# Reading a binding surface: a nanobody against a VapC family toxin

The surface in question is a mostly greasy patch on a type II toxin-antitoxin system VapC family toxin from Bacteroidota, of which the sequence below may be only one domain. VapC toxins are generally RNA-cutting enzymes. The binder is a nanobody, a single antibody domain that reaches its target mainly through three loops, CDR1, CDR2 and CDR3. Every pose and every binding outcome described here is the output of a structure prediction model; nothing has been measured in a laboratory.

Target sequence: MEQRYLIDTNVIIDNFGNKLTEKGKMLLYSVDVIISAVTKIELLGWMNATEMQLLPLYAFIDIATILPIDDAVIEKTITIRQTKKIALGDAIISATALVHNLTIISRNTSDFKNIDNLMVVNPYED

Starting binder sequence: DVQLQASGGGSVQAGGSLRLSCVASQNISDFYILGWYRQVPGSQRERVALIFGQRPSYAGSVEGRFTISRDNAKNSIYLQMNNLKPEDSAVYYCRAIGPEDYWGQGTQVTVSS

Here is the predicted structure of the unmutated complex.
């Protein structure tokens, strides 16, 4: 079966800042671009962002599949937050991954570590 | 900085084919998104085809007729345009997006009925 991924905000920012490792780039370039609606908000919701900073992000959003915060994601987010202290954004991203059977690509795997059945990979680790 | 040189435009009859090329001055493996846009006078540039890694994406109006490809060894991207229609007439621009966003100078495609 083809493994599909949900890409977290910091990985996308680091790619455009040329901060990913070569292995991170190889992973990111080999997968479908799937992101949460939370990730779109975080990427484009910069106060005082310059046009130069936003231009590549708009192109990235144009090729991305953006998964909505629909009823299934909302219900899963509620369940997660009832059982674990977690930031709302991370809870929504975790719920989106679980509902859609996706593995999260993120630098901060510790934020997701204690969520049952959630798969996370760190593209910065060898 | 990066320079993109687009070529391969010209005049063809409807139903004909053209192949556009865009040569970059540096390694195209350094870019996240590569692609082609087109513009008719008085309109904004519109997306034609993008490639992310090895995965192409097409505007609905060209899907099935156009094929984008890349050749990292030649620092080039291509647009094979088949079954051309008069509404495909435009200036075609290549684009490369990495840490920064670069555009080529464009190549004219004219399709006569």
């Amino acid at each position: 079966m083809e493994q599909r991924y949900l890409i977290d905000t910091n990985v996308i920012i680091d790619n455009f800042g040329n901060k990913l490792t070569e292995k991170g780039k190889m992973l990111l370039y080999s997968v479908d671009v799937i992101i949460s609606a939370v990730t779109k908000i975080e990427l484009l919701g910069w106060m005082n962002a310059t046009e130069m900073q936003l231009l590549p992000l708009y192109a990235f959003i144009d090729i991305a599949t953006i998964l909505p915060i629909d009823d299934a994601v909302i219900e899963k987010t509620i369940t997660i937050r009832q059982t674990k202290k977690i930031a709302l954004g991370d809870a929504i991203i975790s719920a989106t991954a679980l509902v859609h059977n996706l593995t999260i690509i993120s630098r901060n795997t510790s934020d997701f570590k204690n969520i049952d059945n959630l798969m996370v990979v760190n593209p910065y680790e060898d | 900085d990066v320079q993109l040189q687009a070529s391969g435009g010209g005049s063809v009859q409807a139903g004909g084919s053209l192949r556009l090329s865009c040569v970059a001055s540096q390694n195209i493996s350094d870019f996240y998104i590569l692609g082609w846009y087109r513009q008719v006078p008085g309109s904004q540039r519109e997306r034609v085809a993008l490639i992310f890694g090895q995965r192409p994406s097409y505007a609905g109006s060209v899907e099935g007729r156009f094929t984008i490809s890349r050749d990292n060894a030649k620092n080039s991207i291509y647009l094979q345009m088949n079954n051309l229609k008069p509404e495909d007439s435009a200036v075609y621009y290549c684009r490369a997006i990495g840490p920064e966003d670069y555009w080529g100078q464009g190549t004219q495609v004219t399709v006569s009925s």

Numbering runs sequentially along each chain. On the target, the modelled site draws on helical residues N15, F16, L28, Y29, S30, L55, P56, A59, F60, D62 and I63. Strand residues V33 and T65 join them, as do N18, V31, D32 and A64 in loops. Most of these side chains are hydrophobic, but D32 and D62 carry negative charge. A binder therefore has greasy ground to cover and two acids to satisfy.

The model finds no placement it trusts for the starting binder, so its contacts are unknown. This sequence is the first parent sequence. Each variant below is compared with the parent sequence of the moment, and replaces it only where the text says so.

## R55H

What happens when the binder's R55, in CDR2, becomes histidine?

Result: the variant is about as likely to bind as the parent sequence, by the model, and R55 stays. Neither version has a dependable pose, so no contact can be compared. Arginine is positively charged, while histidine is often neutral, but without a trusted interface the effect of that difference can't be read.

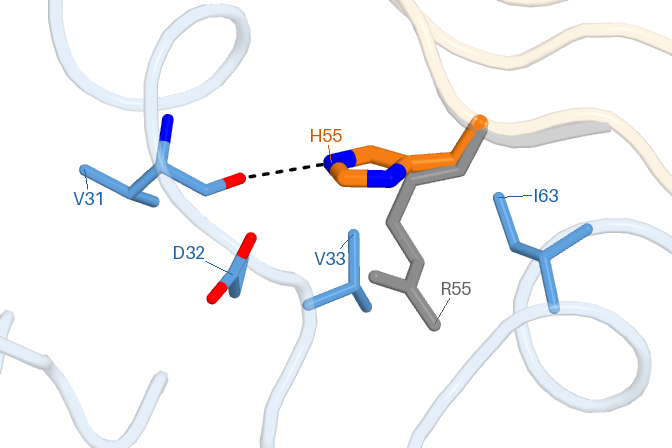
R55H, with the old binder laid onto the new pose, near target residues V31, D32, V33 and I63; the old side chain is gray, the new one orange and the target's residues blue. Here and below, any dashes link polar atoms that lie close in one sampled model; some don't hold up in repeat predictions, and the text doesn't count them.

## I33T with I97R

Can two greasy binder residues, I33 in CDR1 and I97 in CDR3, give way to threonine and arginine?

Result: this variant underperforms the parent sequence in silico, and both edits are dropped. The pose is untrustworthy before and after, so the contacts don't explain the drop. Both edits make the binder more polar, which may suit a largely greasy surface poorly. The two changes arrive together, so neither can be blamed alone.

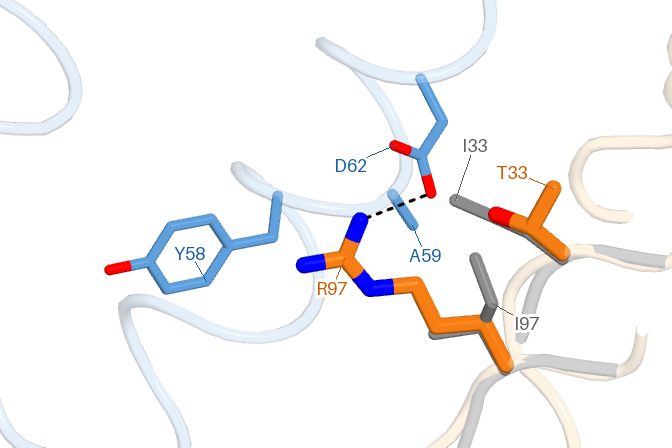
I33T and I97R, with the old binder laid onto the new pose, near target residues Y58, A59 and D62.

## I33F with Q54I

What if I33 in CDR1 becomes phenylalanine while Q54 in CDR2 becomes isoleucine?

Result: the variant is far more likely to bind, by the model, and becomes the new parent sequence with both edits. The parent had no reliable pose; now there is one. F33 lies against the target's F16, P56, A59 and F60, while I54 makes only slight contact with Y29. A large aromatic side chain plausibly suits this hydrophobic cluster, although the pair can't show how much each edit contributes.

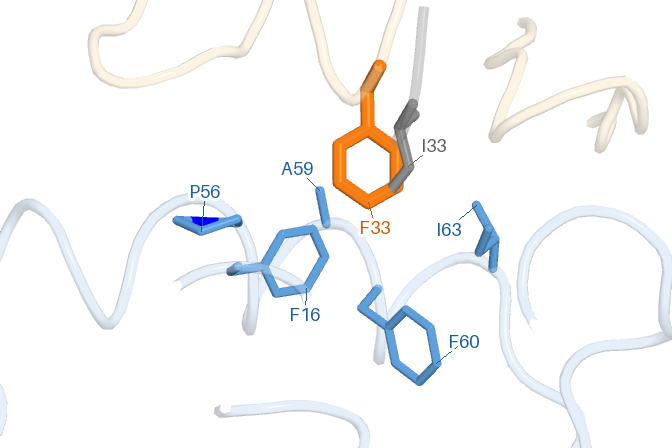
I33F near target residues F16, P56, A59, F60 and I63.

## I97W

Does CDR3 gain or lose when I97 becomes tryptophan?

Result: the edit is expected to enhance affinity, a plain improvement, and W97 is carried forward. I97 touches only L55 on the target; W97 keeps that contact and adds P56 and A59. The larger aromatic surface probably accounts for the wider coverage.

The rest of the interface shifts too. I54 now packs against S30 and V31, and the R55 side chain hydrogen-bonds to the backbone of V33. In exchange, the framework residue R47 loses a hydrogen bond to the backbone of D62 and its packing against D62 and I63. The prediction favors the exchange as a whole.

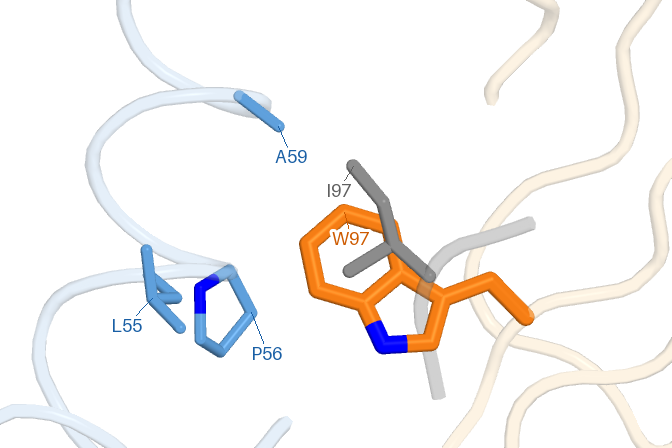
I97W near target residues L55, P56 and A59.

## F52L with I54L

Can leucine stand in for both F52 and I54 in CDR2?

Result: the variant is far less likely to bind, by the model, and the parent sequence stands. In the parent, F52 sits among the target's F16, L28, Y29, V33 and F60, while I54 rests on S30 and V31. With two leucines, no trusted pose remains in which to look for replacements. Leucine is greasy but lacks phenylalanine's ring, which may matter at position 52. How the loss divides between the two edits is unresolved.

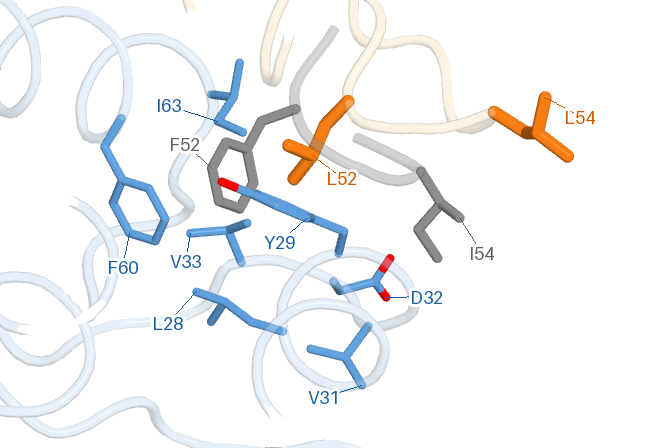
F52L and I54L near target residues L28, Y29, V31, D32, V33, F60 and I63.

## R55K

How does R55 in CDR2 compare with lysine, another positively charged residue?

Result: K55 outperforms R55 in silico by a clear margin and joins the parent sequence. The salt bridge to the target's D32 survives, as do the side chain's hydrogen bonds to T65 and to the backbone of V33, and the packing on V33 and I63. A hydrogen bond to the backbone of I63 disappears, while the neighboring F52 gains packing on I63.

Keeping the positive charge probably preserves the partnership with D32. The contacts don't fully explain why lysine does better than arginine, since one is lost and one gained.

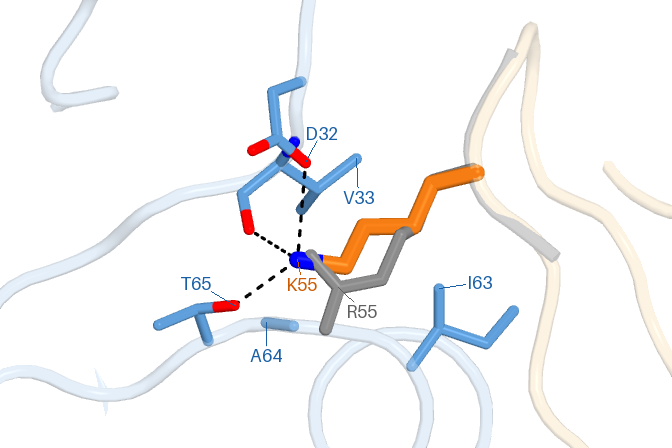
R55K near target residues D32, V33, I63, A64 and T65.

## I54H

What does histidine do in place of I54 in CDR2?

Result: the variant falls far behind the parent sequence in silico, and I54 is kept. I54 packs against the target's S30 and V31; H54 leaves the model without a believable placement. Histidine is more polar than isoleucine, and so probably a poorer partner for the greasy side of V31.

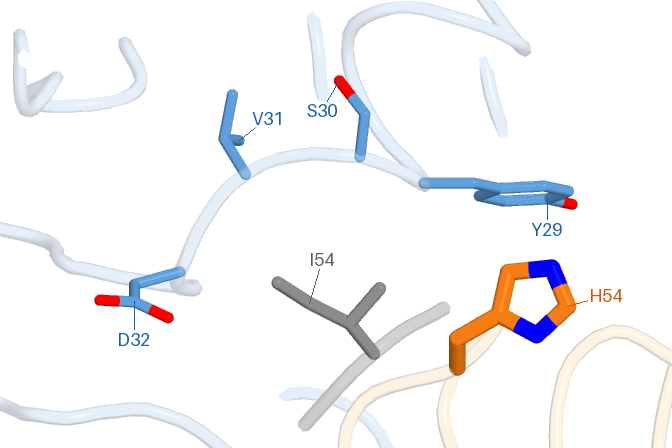
I54H near target residues Y29, S30, V31 and D32.

## E100G

Does it matter if E100 in CDR3 loses its side chain and becomes glycine?

Result: the model expects almost no change in binding, and E100 remains in the parent sequence. Neither residue makes a lasting contact with the target. The negative charge of E100 therefore seems to do little for the modelled interface, whether for good or ill.

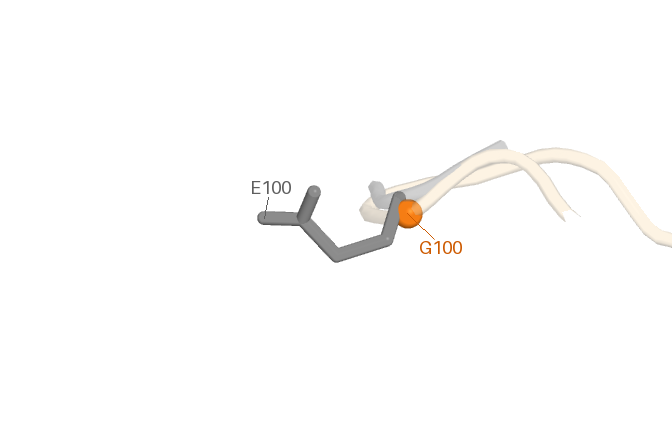
E100G, with no target residue close enough to be drawn.

## F33I with E100G

What if the same glycine edit is combined with F33I, which returns CDR1 position 33 to its starting residue?

Result: the pair is predicted to reduce affinity severely, and neither edit is adopted. F33 packs against the target's F16, P56, A59, F60 and I63, whereas the variant has no trusted pose. E100G alone changes little, so suspicion falls on the loss of the aromatic ring at position 33. That remains an inference, because the two edits could also influence each other.

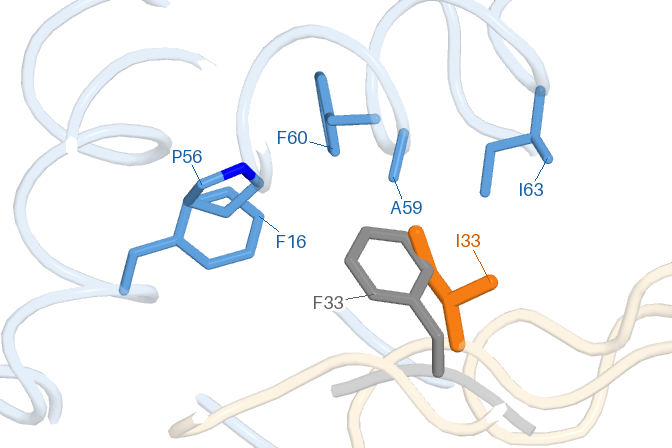
F33I, from the variant that also carries E100G, near target residues F16, P56, A59, F60 and I63.

## S29F with F33I

Could CDR1 tolerate an aromatic residue at position 29 instead of position 33, through S29F and F33I together?

Result: binding becomes far less likely, by the model, and the parent sequence is unchanged. S29 has no steady contact with the target, while F33 covers the F16, P56, A59, F60 and I63 cluster. The variant has no dependable pose to show where F29 would go. An aromatic ring at position 29 evidently doesn't make up for losing one at position 33 in this prediction, but the pair leaves open what each edit does.

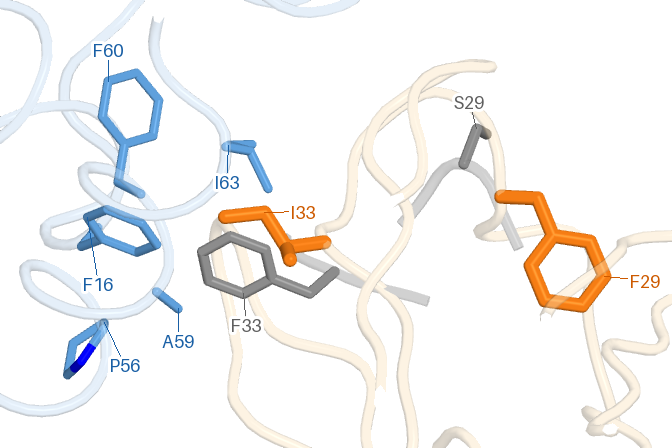
S29F and F33I near target residues F16, P56, A59, F60 and I63.

## S29F

And if F33 stays in place, so that S29F is the only edit?

Result: the variant still performs far worse than the parent sequence in silico, so S29 is retained. S29 makes no steady target contact, and the trusted pose vanishes once phenylalanine replaces it. No lost contact explains the drop. The jump from a small polar side chain to a bulky aromatic one may disturb the loop, but that is only a possibility.

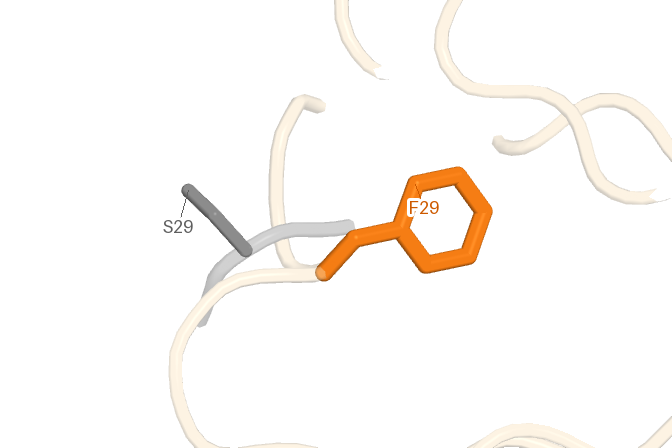
S29F, laid onto the earlier design's pose, with no target residue close enough to be drawn.

## F33I

What does F33I do by itself?

Result: alone, the edit is expected to reduce affinity greatly, and F33 stays. The parent's packing on F16, P56, A59, F60 and I63 gives way to a variant without a credible pose. Isoleucine is hydrophobic too, so greasiness alone seems insufficient here; the size and aromaticity of phenylalanine probably matter.

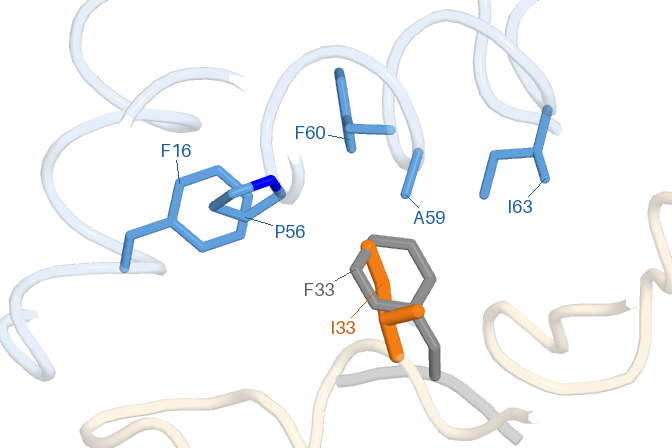
F33I as a single edit near target residues F16, P56, A59, F60 and I63.

## F33V

Is valine, smaller still, any different at position 33?

Result: valine also makes binding far less likely, by the model, and the parent sequence keeps F33. Once more the contacts to F16, P56, A59, F60 and I63 have no trustworthy counterpart in the variant. Valine offers a short, non-aromatic side chain, probably too little to cover this cluster.

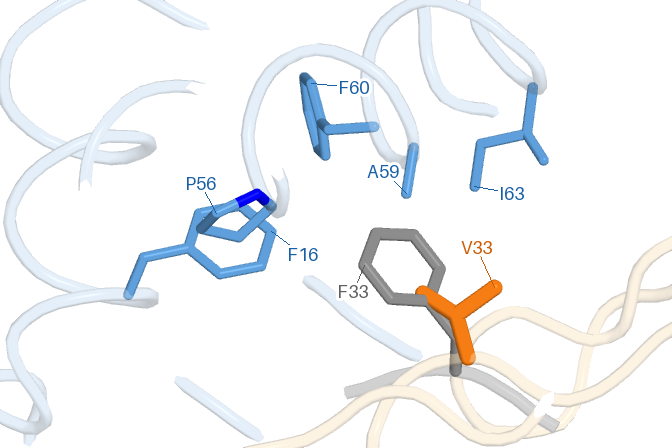
F33V near target residues F16, P56, A59, F60 and I63.

## Y32M

Can methionine replace Y32, next door in CDR1?

Result: the variant is outperformed by a wide margin in silico, and Y32 remains. The tyrosine does two jobs at the target's F16: it packs there, and its side chain hydrogen-bonds to the F16 backbone. With M32 there is no reliable pose. Methionine is greasy but lacks both the ring and the hydroxyl group, so it probably can't do both jobs.

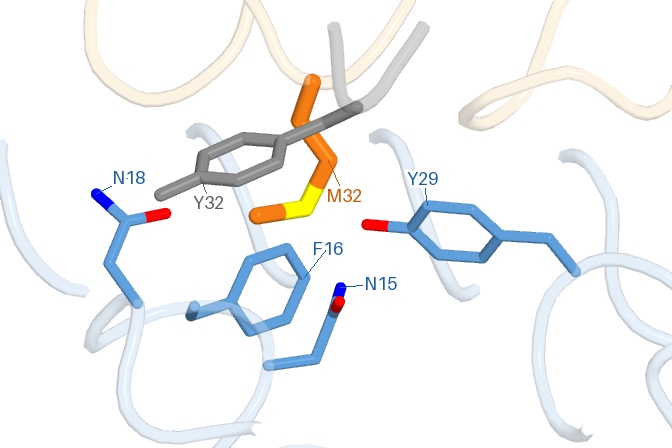
Y32M near target residues N15, F16, N18 and Y29.

## F31R

What if F31, also in CDR1, becomes positively charged arginine?

Result: the model predicts a severe loss of binding, and F31 is retained. F31 only grazes the target's Y29, so the lost contact is too small to explain the size of the drop. Replacing a greasy ring with a charged chain may be unfavorable in this setting, but the variant has no trusted pose to show how.

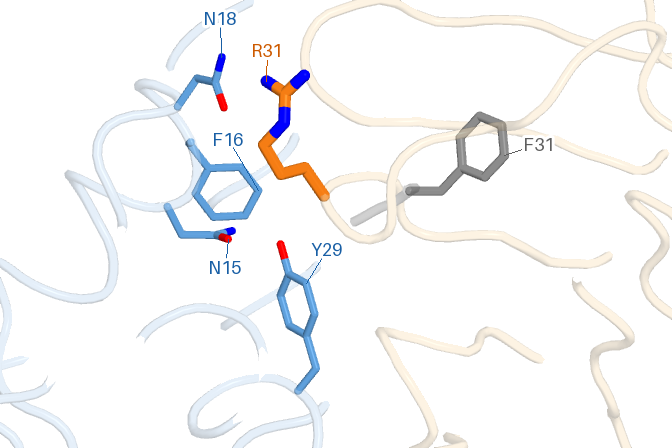
F31R near target residues N15, F16, N18 and Y29.

## W97I with E100G

In CDR3, what follows if W97 returns to isoleucine while E100 becomes glycine?

Result: the variant is less likely to bind, by the model, a plain decline rather than a collapse, and the parent sequence is kept. Here a trusted pose survives. W97 packs on L55, P56 and A59; I97 holds only L55, while G100 lightly touches M52 and L55.

CDR2 shifts as well. K55 loses its hydrogen bond to the V33 backbone and its packing on V33, but gains packing on S30. I54 gives up V31 and forms a backbone-to-backbone hydrogen bond with Y29, and R47 picks up packing on I63. Because E100G alone is nearly neutral, the smaller side chain at position 97 is the likelier reason for the decline.

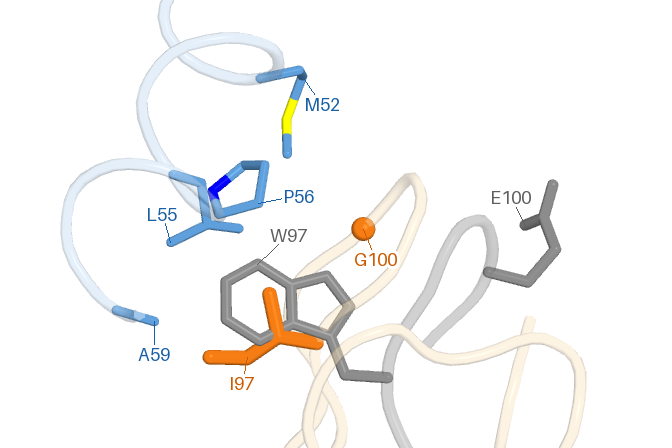
W97I and E100G near target residues M52, L55, P56 and A59.

## F52Y

Does tyrosine, an aromatic ring with an added hydroxyl group, suit CDR2 position 52?

Result: the edit is expected to reduce affinity drastically, and F52 stays. The phenylalanine packs against F16, L28, Y29, V33, F60 and I63, the widest set of target contacts made by any one residue in the parent. Y52 leaves no dependable pose. Tyrosine keeps the ring, so the added polar group is the probable difficulty in such hydrophobic company.

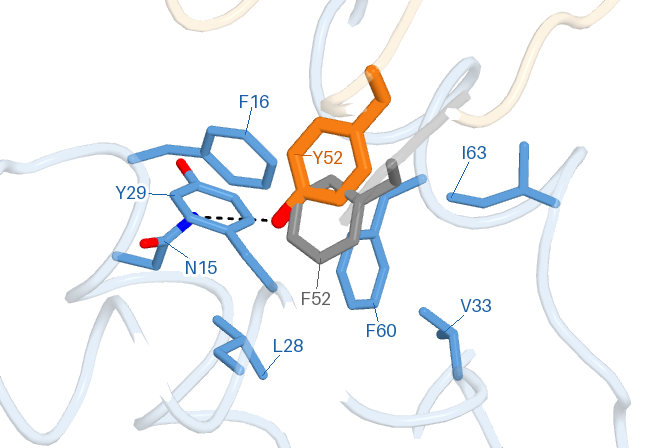
F52Y near target residues N15, F16, L28, Y29, V33, F60 and I63.

## I54A

Is a small greasy residue enough at CDR2 position 54?

Result: alanine underperforms isoleucine by a large margin in silico, and I54 is kept. I54 packs on S30 and V31, and the alanine variant has no credible pose. Alanine is hydrophobic but short, so it probably covers too little of the target here.

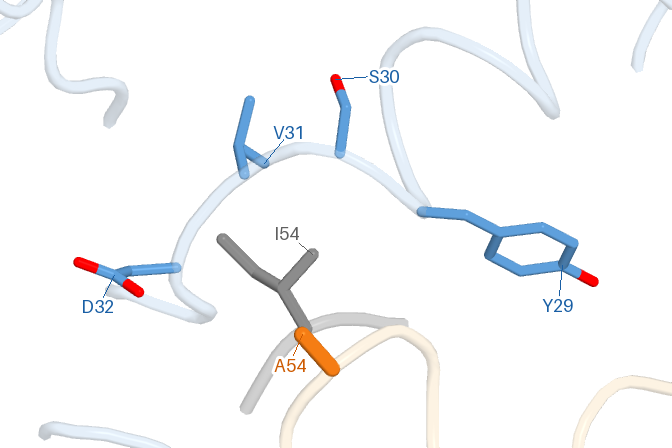
I54A near target residues Y29, S30, V31 and D32.

## The best sequence overall

The overall best by prediction is the last parent sequence, which differs from the starting binder by I33F, Q54I, R55K and I97W. The model is confident in its pose and ranks it far above the start. Whether it truly binds is unknown.

Best binder sequence: DVQLQASGGGSVQAGGSLRLSCVASQNISDFYFLGWYRQVPGSQRERVALIFGIKPSYAGSVEGRFTISRDNAKNSIYLQMNNLKPEDSAVYYCRAWGPEDYWGQGTQVTVSS

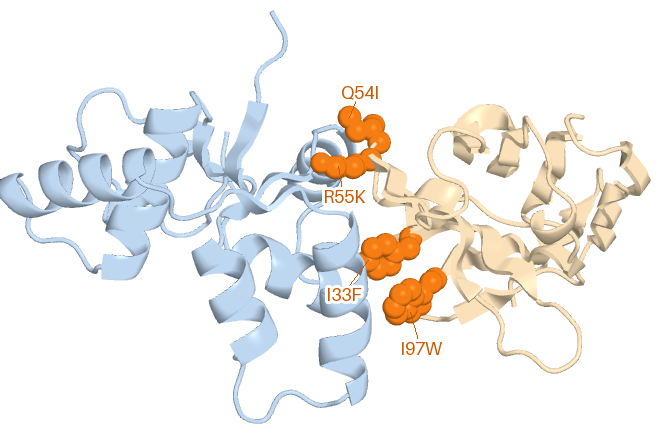
The whole final complex, with the target in pale blue, the binder in pale orange and the side chains that differ from the start as orange spheres.

## What this target wants from a binder

The predictions favor a greasy, largely aromatic core with a positive charge at its edge.

In CDR1, position 33 calls for phenylalanine over the target's F16, P56, A59, F60 and I63; isoleucine and valine each do far worse alone. Y32 is best left as tyrosine, which both packs on F16 and hydrogen-bonds to its backbone. S29 and F31 touch the target little or not at all, yet the two edits tried there, to phenylalanine and arginine respectively, are predicted to be very costly. A residue without much contact isn't necessarily free to change.

In CDR2, position 52 favors phenylalanine, and even tyrosine's extra hydroxyl is poorly tolerated in the model. Position 54 favors isoleucine against S30 and V31, with histidine and alanine both far behind. Leucine was tried at 52 and 54 only as a pair, so its effect at either position remains open. Position 55 favors a positive charge facing D32, with lysine predicted to do better than arginine. Histidine there was tested only before a trusted pose existed, so it teaches little.

In CDR3, position 97 favors tryptophan across L55, P56 and A59. Isoleucine covers less, and arginine appeared only alongside another edit. E100 looks dispensable when changed to glycine alone.

Two supporting contacts in the final pose were never tested by an edit of their own: framework R47 forms a salt bridge with D62, while L50 and S57 pack on I63. Keeping them is a cautious choice rather than a demonstrated need. Above all, the predictions advise against shrinking the side chains that cover the greasy patch or adding polar groups to them.